A lysine near the end of a helix stood out at this site on the transcription factor MBF1 from Pleistophoridae, as the only residue that the starting antibody Fv held by a salt bridge. Both the structures and the verdicts here came from prediction, not from bench measurement.

Target: MSDQDTKPLIIKKYVKKSVKQEEEVSRLVKLDVKGTKIMVHARENMKMTQKDLAGKINKPVSVVRDIEKGEEVERSVVEMVEKTLGVKVLGGK

Starting Fv: VH: EVQLVESGGGLVQPGGSLRLSCAASGFTISNTFMHWVRQAPGKGLEWVAYINPSFGFTSYADSVKGRFTISADTSKNTAYLQMNSLRAEDTAVYYCARRSDFIPSPFLFYYWGQGTLVTVSS VL: DIQMTQSPSSLSASVGDRVTITCRASQSISNELAWYQQKPGKAPKLLIYSASSLASGVPSRFSGSRSGTDFTLTISSLQPEDFATYYCQQGFLGIVTFGQGTKVEIK

Modelled complex:
């Protein structure tokens, strides 16, 4: 009840308080060095600036900049980047 | 100049399989995204799938996920659409398309083939 | 998913008329909107990209505009070769969707 109706629990609302949804360990990911290089290369091959890419995924440019620096970001955002650039950038360690 | 030629369409029974080809000339498919877009008779356009051949990345519309596989053979400069478990609603003209290269947009279709008809009928 | 709602679904017009077709996105897609023309038995032809930019070889009587999530294709003076079906298309967030189409018919 309160998990679905309060702002402090919005995150729980997205994953739903159920055994299935709560088994996910983390929705945050980091690109390793290889992943960031692939992302930059693919973006530059299309002559996209970081601002261009941010616009195509509906995020502030700081989000794209931070991903390319290897900082934590939601997995769903990385997946939008991957679909937009046509590359896989996660799992390269 | 850039040309895209689809082939492999035809009549197939429900549950059957068919493989479409998109032969490209005037560019190297490994340097771009290749798309399939279909149009059921008398209906609108529906995007199906794309491949980035350089990275082997593929993406599919929900309506075909798990049944269709897009692939590319860069040595033949050809993209393919393997269609399995075909249904009546898959009946359409299938176009291959290439993304535009004059702006940074992976999903802008300047180049199209002529289309190939797939009919799924019992 | 991002839905693209075109209106009208069809219209009748005479040569020389000003024609306006609208496409509404279910959420913001910035200016990531293209317009295509399709004649029977032919592949679609790109007309407008980035909401308002004319593709190569497209006559200047075609124009596109954006107001928020509403996009408009305008033909300032309809010509005989413009009787066709028109589609809007977006590829925002790595998802490709088309509007359902607008058939422009001779009155």
């Amino acid at each position: 009840m309160s998990d679905q109706d309060t702002k402090p629990l919005i995150i729980k609302k997205y994953v739903k308080k159920s055994v299935k949804q709560e088994e996910e360990v983390s929705r945050l990911v980091k690109l390793d060095v290889k992943g960031t290089k692939i992302m930059v290369h693919a973006r530059e091959n299309m002559k996209m600036t970081q601002k261009d890419l941010a616009g195509k995924i509906n995020k502030p440019v700081s989000v794209v900049r931070d991903i390319e620096k290897g900082e934590e970001v939601e997995r769903s955002v990385v997946e939008m980047v991957e679909k937009t650039l046509g590359v896989k950038v996660l799992g390269g360690k | 100049e850039v040309q895209l030629v689809e082939s492999g369409g035809g009549l197939v029974q429900p549950g059957g399989s068919l493989r479409l080809s998109c032969a490209a000339s005037g560019f190297t498919i490994s340097n771009t995204f290749m798309h399939w877009v279909r149009q059921a008779p008398g209906k609108g356009l529906e995007w199906v799938a794309y491949i980035n051949p350089s990275f082997g990345f593929t993406s599919y519309a929900d309506s075909v996920k798990g049944r269709f596989t897009i692939s590319a053979d860069t040595s033949k400069n050809t993209a393919y659409l393997q269609m399995n478990s075909l249904r009546a609603e898959d009946t359409a003209v299938y176009y291959c398309a290439r993304r535009s290269d004059f702006i940074p947009s992976p999903f802008l279709f300047y180049y199209w083939g002529q289309g190939t008809l797939v009919t799924v009928s019992s | 998913d991002i839905q693209m709602t075109q209106s009208p679904s069809s219209l009748s017009a005479s040569v020389g008329d000003r024609v306006t077709i609208t496409c509404r996105a279910s959420q913001s897609i910035s200016n990531e909107l293209a317009w295509y023309q399709q004649k029977p038995g032919k592949a679609p032809k790109l007309l407008i990209y980035s909401a308002s930019s004319l593709a190569s070889g497209v006559p200047s009587r075609f124009s596109g505009s954006r107001s928020g999530t509403d996009f408009t294709l305008t033909i300032s003076s309809l010509q005989p070769e413009d009787f066709a079906t028109y589609y809007c298309q977006q590829g925002f967030l790595g998802i490709v969707t088309f509007g359902q189409g607008t058939k422009v018919e001779i009155k």

Numbering is sequential along each chain. HC and LC mark the antibody's heavy and light chains, and unprefixed residues belong to the target. That lysine, K56, paired with LC E32. HC CDR-H3 lay over M46, M48 and T84, while HC CDR-H2 followed the stretch from K83 to K88. Each mutant was compared with the template, the best design up to that point.

The first mutant combined HC F to D at position 55, S to D at 105 and L to Y at 108, and the computed outcome was strongly negative for binding. HC F55 had rested against I38, H41 and V87, whereas HC S105 only grazed K56 and HC L108 made no lasting contact. A carboxylate seemed ill suited to that largely nonpolar patch, but without a reliable pose the cause remained open.

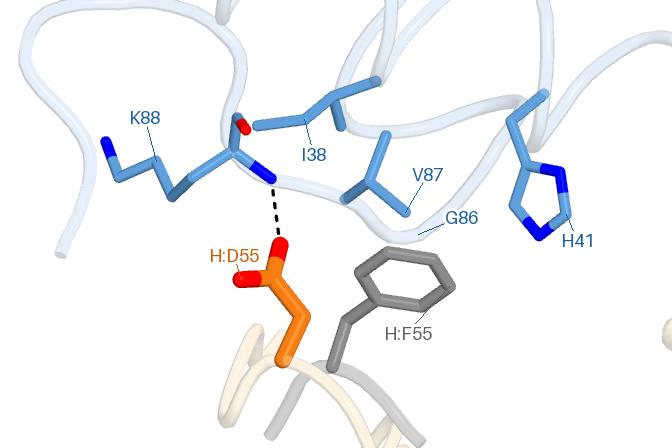
HC F to D at 55 near I38, H41 and V87, with the old side chain gray, the new one orange and target residues blue. These views use one predicted model apiece and draw its polar contacts as dashes; only those that persist from model to model count as bonds in the text.

HC F to W at position 33 with S to G at 105 yielded a much looser predicted binder. HC F33 had sat against M46, L85 and G86, where an indole may have been too bulky, and glycine could have made the loop floppier. The model could not place this mutant with confidence.

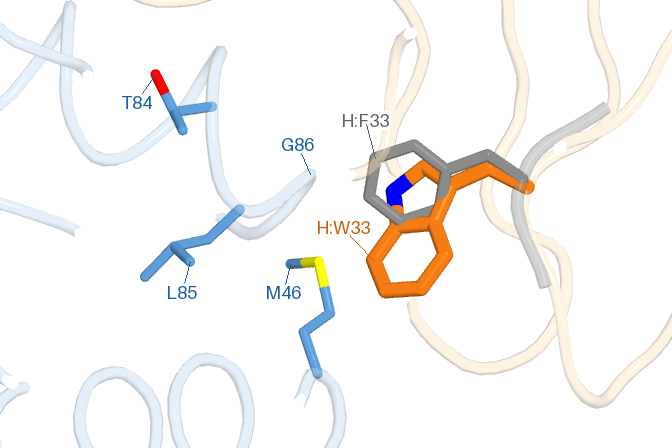
HC F to W at 33 beside M46, L85 and G86, overlaid on the earlier design's pose.

HC F to L at position 33, on its own, was predicted to make binding stronger. Leucine kept only the M46 contact, but new hydrogen bonds joined the HC S30 backbone to N45, HC R99 to the M46 backbone, and HC S105 to K56. HC F57 left K83, and LC L93 lost its backbone bond to K56. The smaller hydrophobe probably let neighbouring groups settle closer. This became the template.

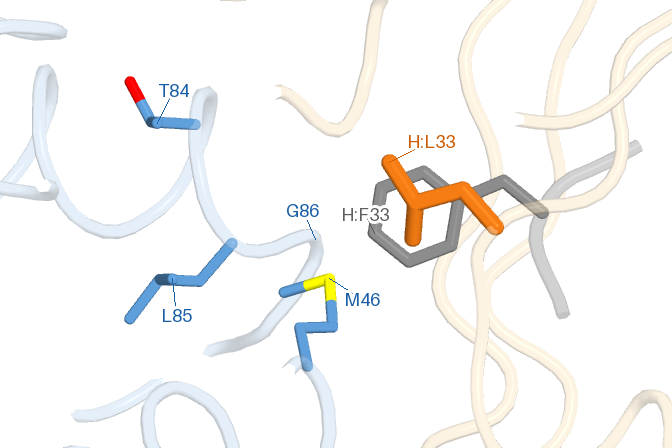
HC F to L at 33, with M46, T84, L85 and G86.

For HC F to I at position 55 with P to A at 104, the computed effect on binding was very unfavourable. The template's ring had reached I38, H41, A42 and V87, but isoleucine reached only V87. Alanine kept M48 and traded D52 for a backbone bond to K56. HC N52 also lost its bond to the L85 backbone and its packing on G86. Either lost coverage or a less rigid loop could have been responsible.

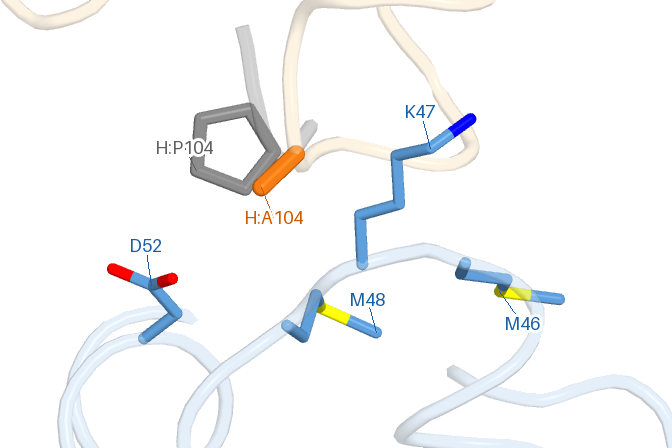
HC P to A at 104, near M48 and D52.

HC Y to Q at position 50 gave a far weaker binder in the model. Glutamine preserved the hydrogen bond to the K83 backbone but no longer lay against G86, and the bonds from HC S30 and HC S105 disappeared. Extra packing elsewhere did not compensate. Glycine leaves the backbone exposed to a flat ring, so the tyrosine likely mattered for its shape as well as its hydroxyl.

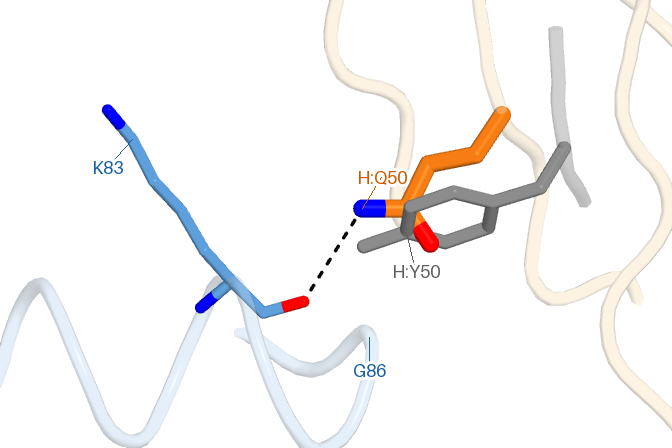
HC Y to Q at 50, facing K83 and G86.

With HC L to Q at position 33, M to I at 34 and F to V at 55, binding was expected to weaken. Glutamine merely brushed M46 and L85, valine retained only V87, and HC position 34 stayed out of the interface. Thinner nonpolar packing was a plausible cause, though no single mutation could be blamed.

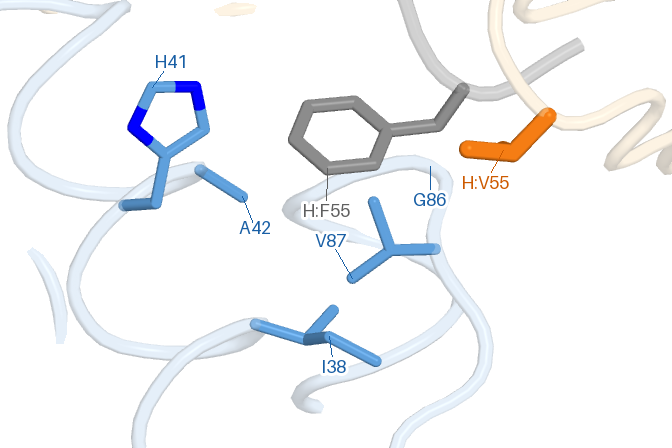
HC F to V at 55, with I38, H41, A42 and V87.

HC N to L at position 31 and N to W at 52 together computed as a large setback, with no dependable pose. HC N31 had only skimmed N45 and M46, but HC N52 had hydrogen-bonded to the backbone of L85 and G86. Tryptophan could hardly have reproduced that compact polar fit.

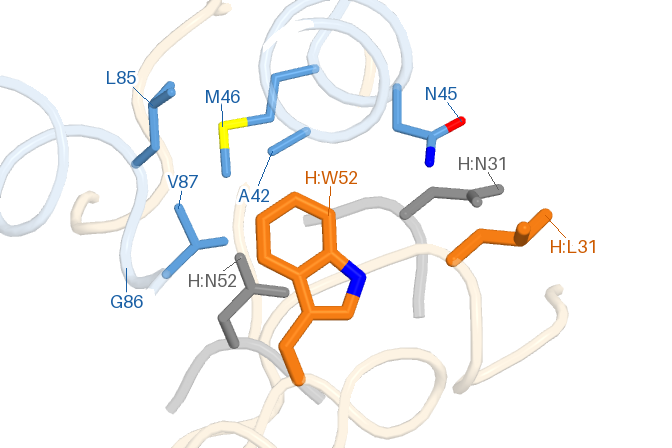
HC N to W at 52 and N to L at 31, around N45, M46, L85 and G86.

Applying HC N to Y at position 31, L to T at 33 and P to L at 106 loosened predicted binding greatly. Neither the tyrosine nor the threonine held onto the target, so the M46 contact from HC position 33 vanished. HC L106 kept M46 and exchanged M48 for L85. Threonine may have been too short and polar, but the effects were not separable.

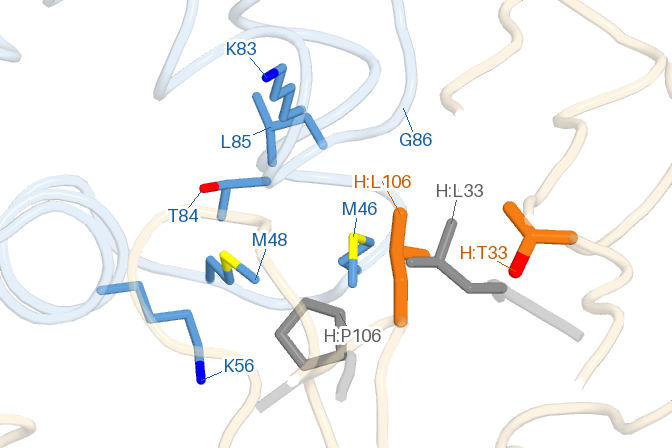
HC P to L at 106 and L to T at 33, near M46, M48 and L85.

HC Y to K at position 50, P to S at 104 and F to I at 107 would, on this prediction, make binding far weaker. The original residues had engaged K83 and G86, M48 and D52, and T84, respectively. No convincing complex emerged, perhaps because three rings went at once and a positive charge arrived near K83.

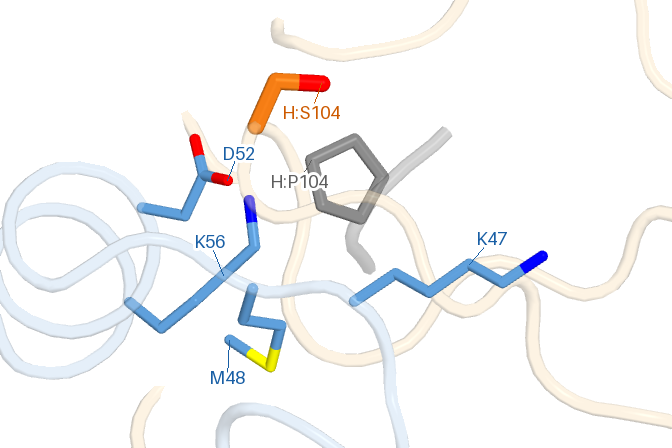
HC P to S at 104 near M48 and D52, overlaid on the earlier design's pose.

For HC F to H at position 55 with F to Y at 57, the computed outcome was positive for binding. Histidine touched only V87, while tyrosine kept G86, V87 and K88 and added E82 and K83. LC L93 regained its backbone bond to K56, and HC N31 replaced HC S30 at N45, though the bonds from HC N52 to L85 and HC S105 to K56 lapsed. Tyrosine's polar tip plausibly suited the charged surroundings, but neither mutation was tested alone. Full coverage of the I38 patch was apparently dispensable. Both mutations entered the template.

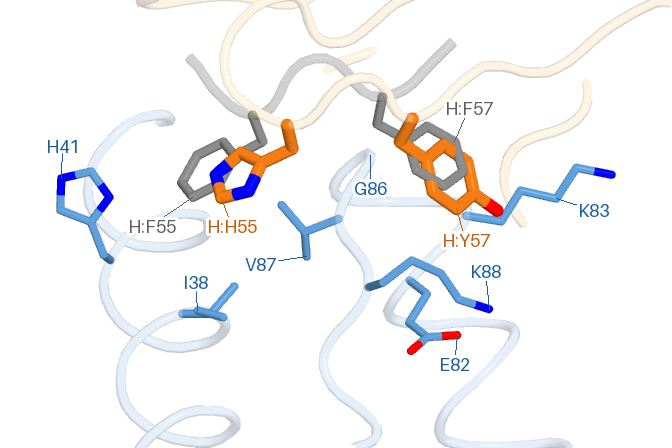
HC F to Y at 57 and F to H at 55, with I38, H41, E82, K83, V87 and K88.

HC N to H at position 31, Y to D at 57 and R to V at 99 produced a much poorer predicted binder that could not be placed reliably. Aspartate lacked the broad ring that had spanned E82 to K88, and valine could not replace the arginine's bond to the M46 backbone. HC N31 had bonded to N45 through its backbone, so its side chain may have mattered less.

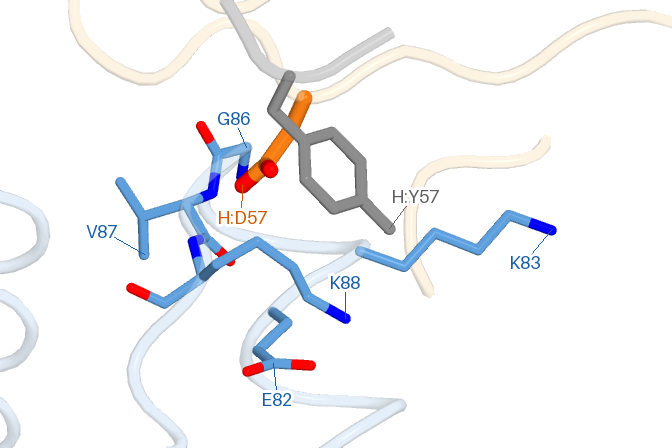
HC Y to D at 57 against E82, K83, G86, V87 and K88, overlaid on the earlier design's pose.

HC S to D at position 105, HC P to L at 106 and LC G to S at 94 were predicted to strengthen binding. Where serine had only grazed K56, aspartate packed against it and formed a salt bridge, and the LC G91 backbone also bonded to that lysine. HC L106 kept M46 and M48 while giving up K56 and T84. LC S94 turned a glancing approach into packing and a hydrogen bond with T84. Both HC mutations had appeared in unsuccessful mutants, so their value may have depended on context, or been masked there. All three were carried forward.

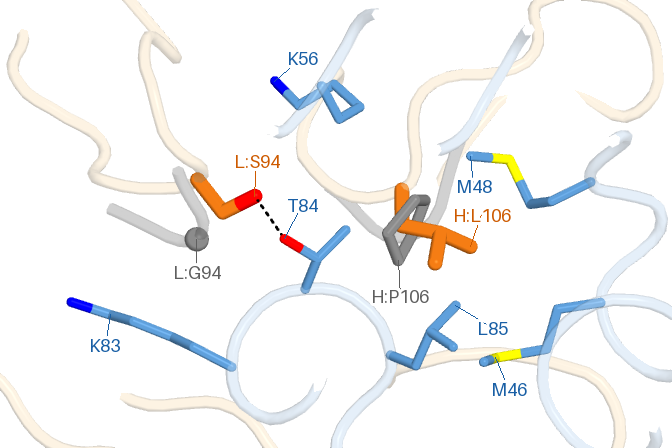
HC P to L at 106 and LC G to S at 94, with M46, M48, K56 and T84.

HC H to L at position 55 with R to Q at 99 was computed to be highly detrimental to binding, and the pose became uncertain. Leucine might still have covered V87 as histidine had, but the shorter, neutral glutamine may have fallen short of the M46 backbone.

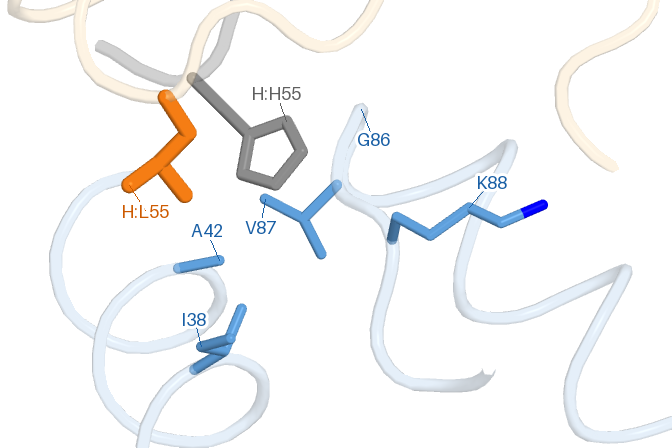
HC H to L at 55, near I38, A42 and V87.

HC R to L at position 99, applied alone, yielded a far looser modelled binder. The hydrogen bond to the M46 backbone disappeared, and leucine found no stable contact in its place. This suggested that the long hydrogen-bond donor was important, and that hydrophobicity beside a methionine was no substitute.

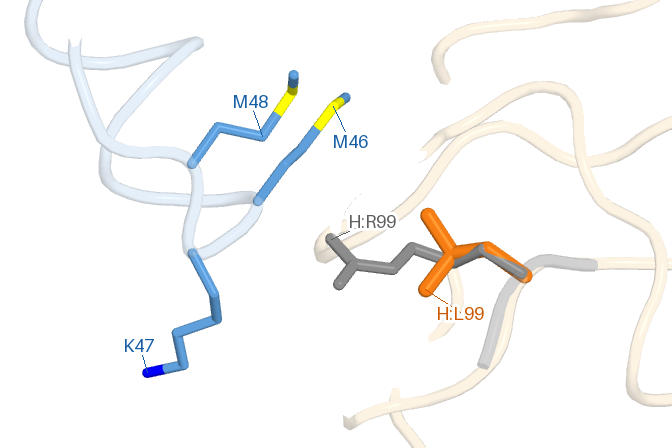
HC R to L at 99, with M46, K47 and M48.

With HC Y to K at position 57, HC D to W at 105 and LC S to A at 94, predicted binding fell sharply and no trustworthy pose remained. These mutations removed the ring over K83 to K88, a carboxylate paired with K56 and the hydroxyl bonded to T84. The new lysine may also have been repelled by K83 and K88.

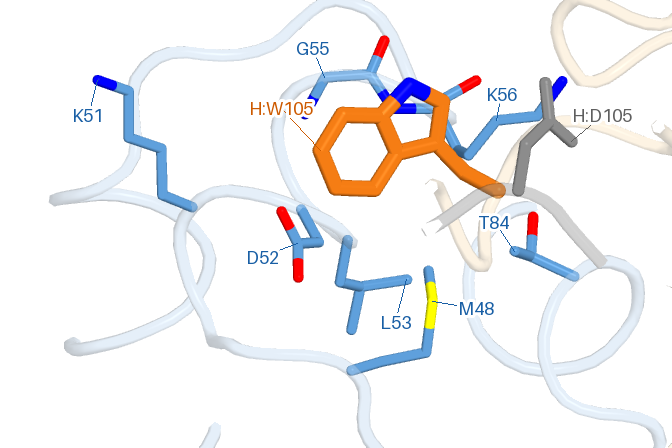
HC D to W at 105 near D52 and K56, overlaid on the earlier design's pose.

The best design therefore carried HC L33, H55, Y57, D105 and L106 with LC S94. It was predicted to bind far better than the starting Fv, with a confidently modelled interface.

Final Fv: VH: EVQLVESGGGLVQPGGSLRLSCAASGFTISNTLMHWVRQAPGKGLEWVAYINPSHGYTSYADSVKGRFTISADTSKNTAYLQMNSLRAEDTAVYYCARRSDFIPDLFLFYYWGQGTLVTVSS VL: DIQMTQSPSSLSASVGDRVTITCRASQSISNELAWYQQKPGKAPKLLIYSASSLASGVPSRFSGSRSGTDFTLTISSLQPEDFATYYCQQGFLSIVTFGQGTKVEIK

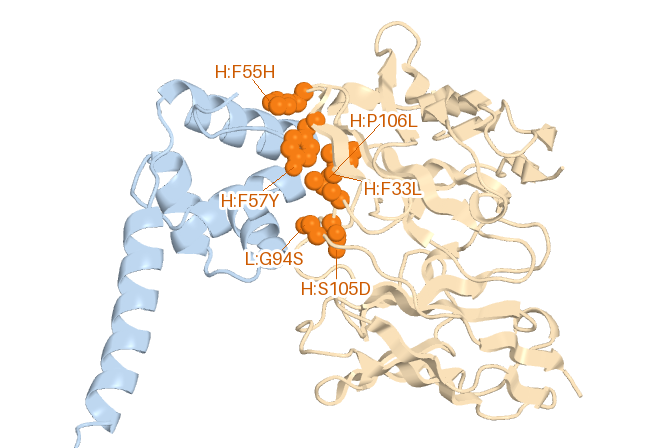
The final complex, with the target pale blue, the binder pale orange and side chains that differ from the start as orange spheres.

Overall, the predictions favoured a binder that covered M46 and M48 with moderate hydrophobes, HC L33 and L106, and reached the M46 backbone with HC R99. Along K83 to K88 they favoured flat aromatics at HC 50 and 57, a small amide at HC 52 to meet the exposed backbone, and a ring at HC 55 against V87. K56 was best served by the carboxylates of HC D105 and LC E32, and T84 by the LC S94 hydroxyl beside HC F107, while LC L93 covered I57 and M80.

Single mutations supported leucine at HC 33, tyrosine at HC 50 and arginine at HC 99 most directly, and the other preferences rested on combinations or contacts. The predictions argued against giving up that tyrosine or arginine and, more tentatively, against tryptophan at HC 33 or 52, polar residues at HC 33, and charges in place of the HC CDR-H2 rings.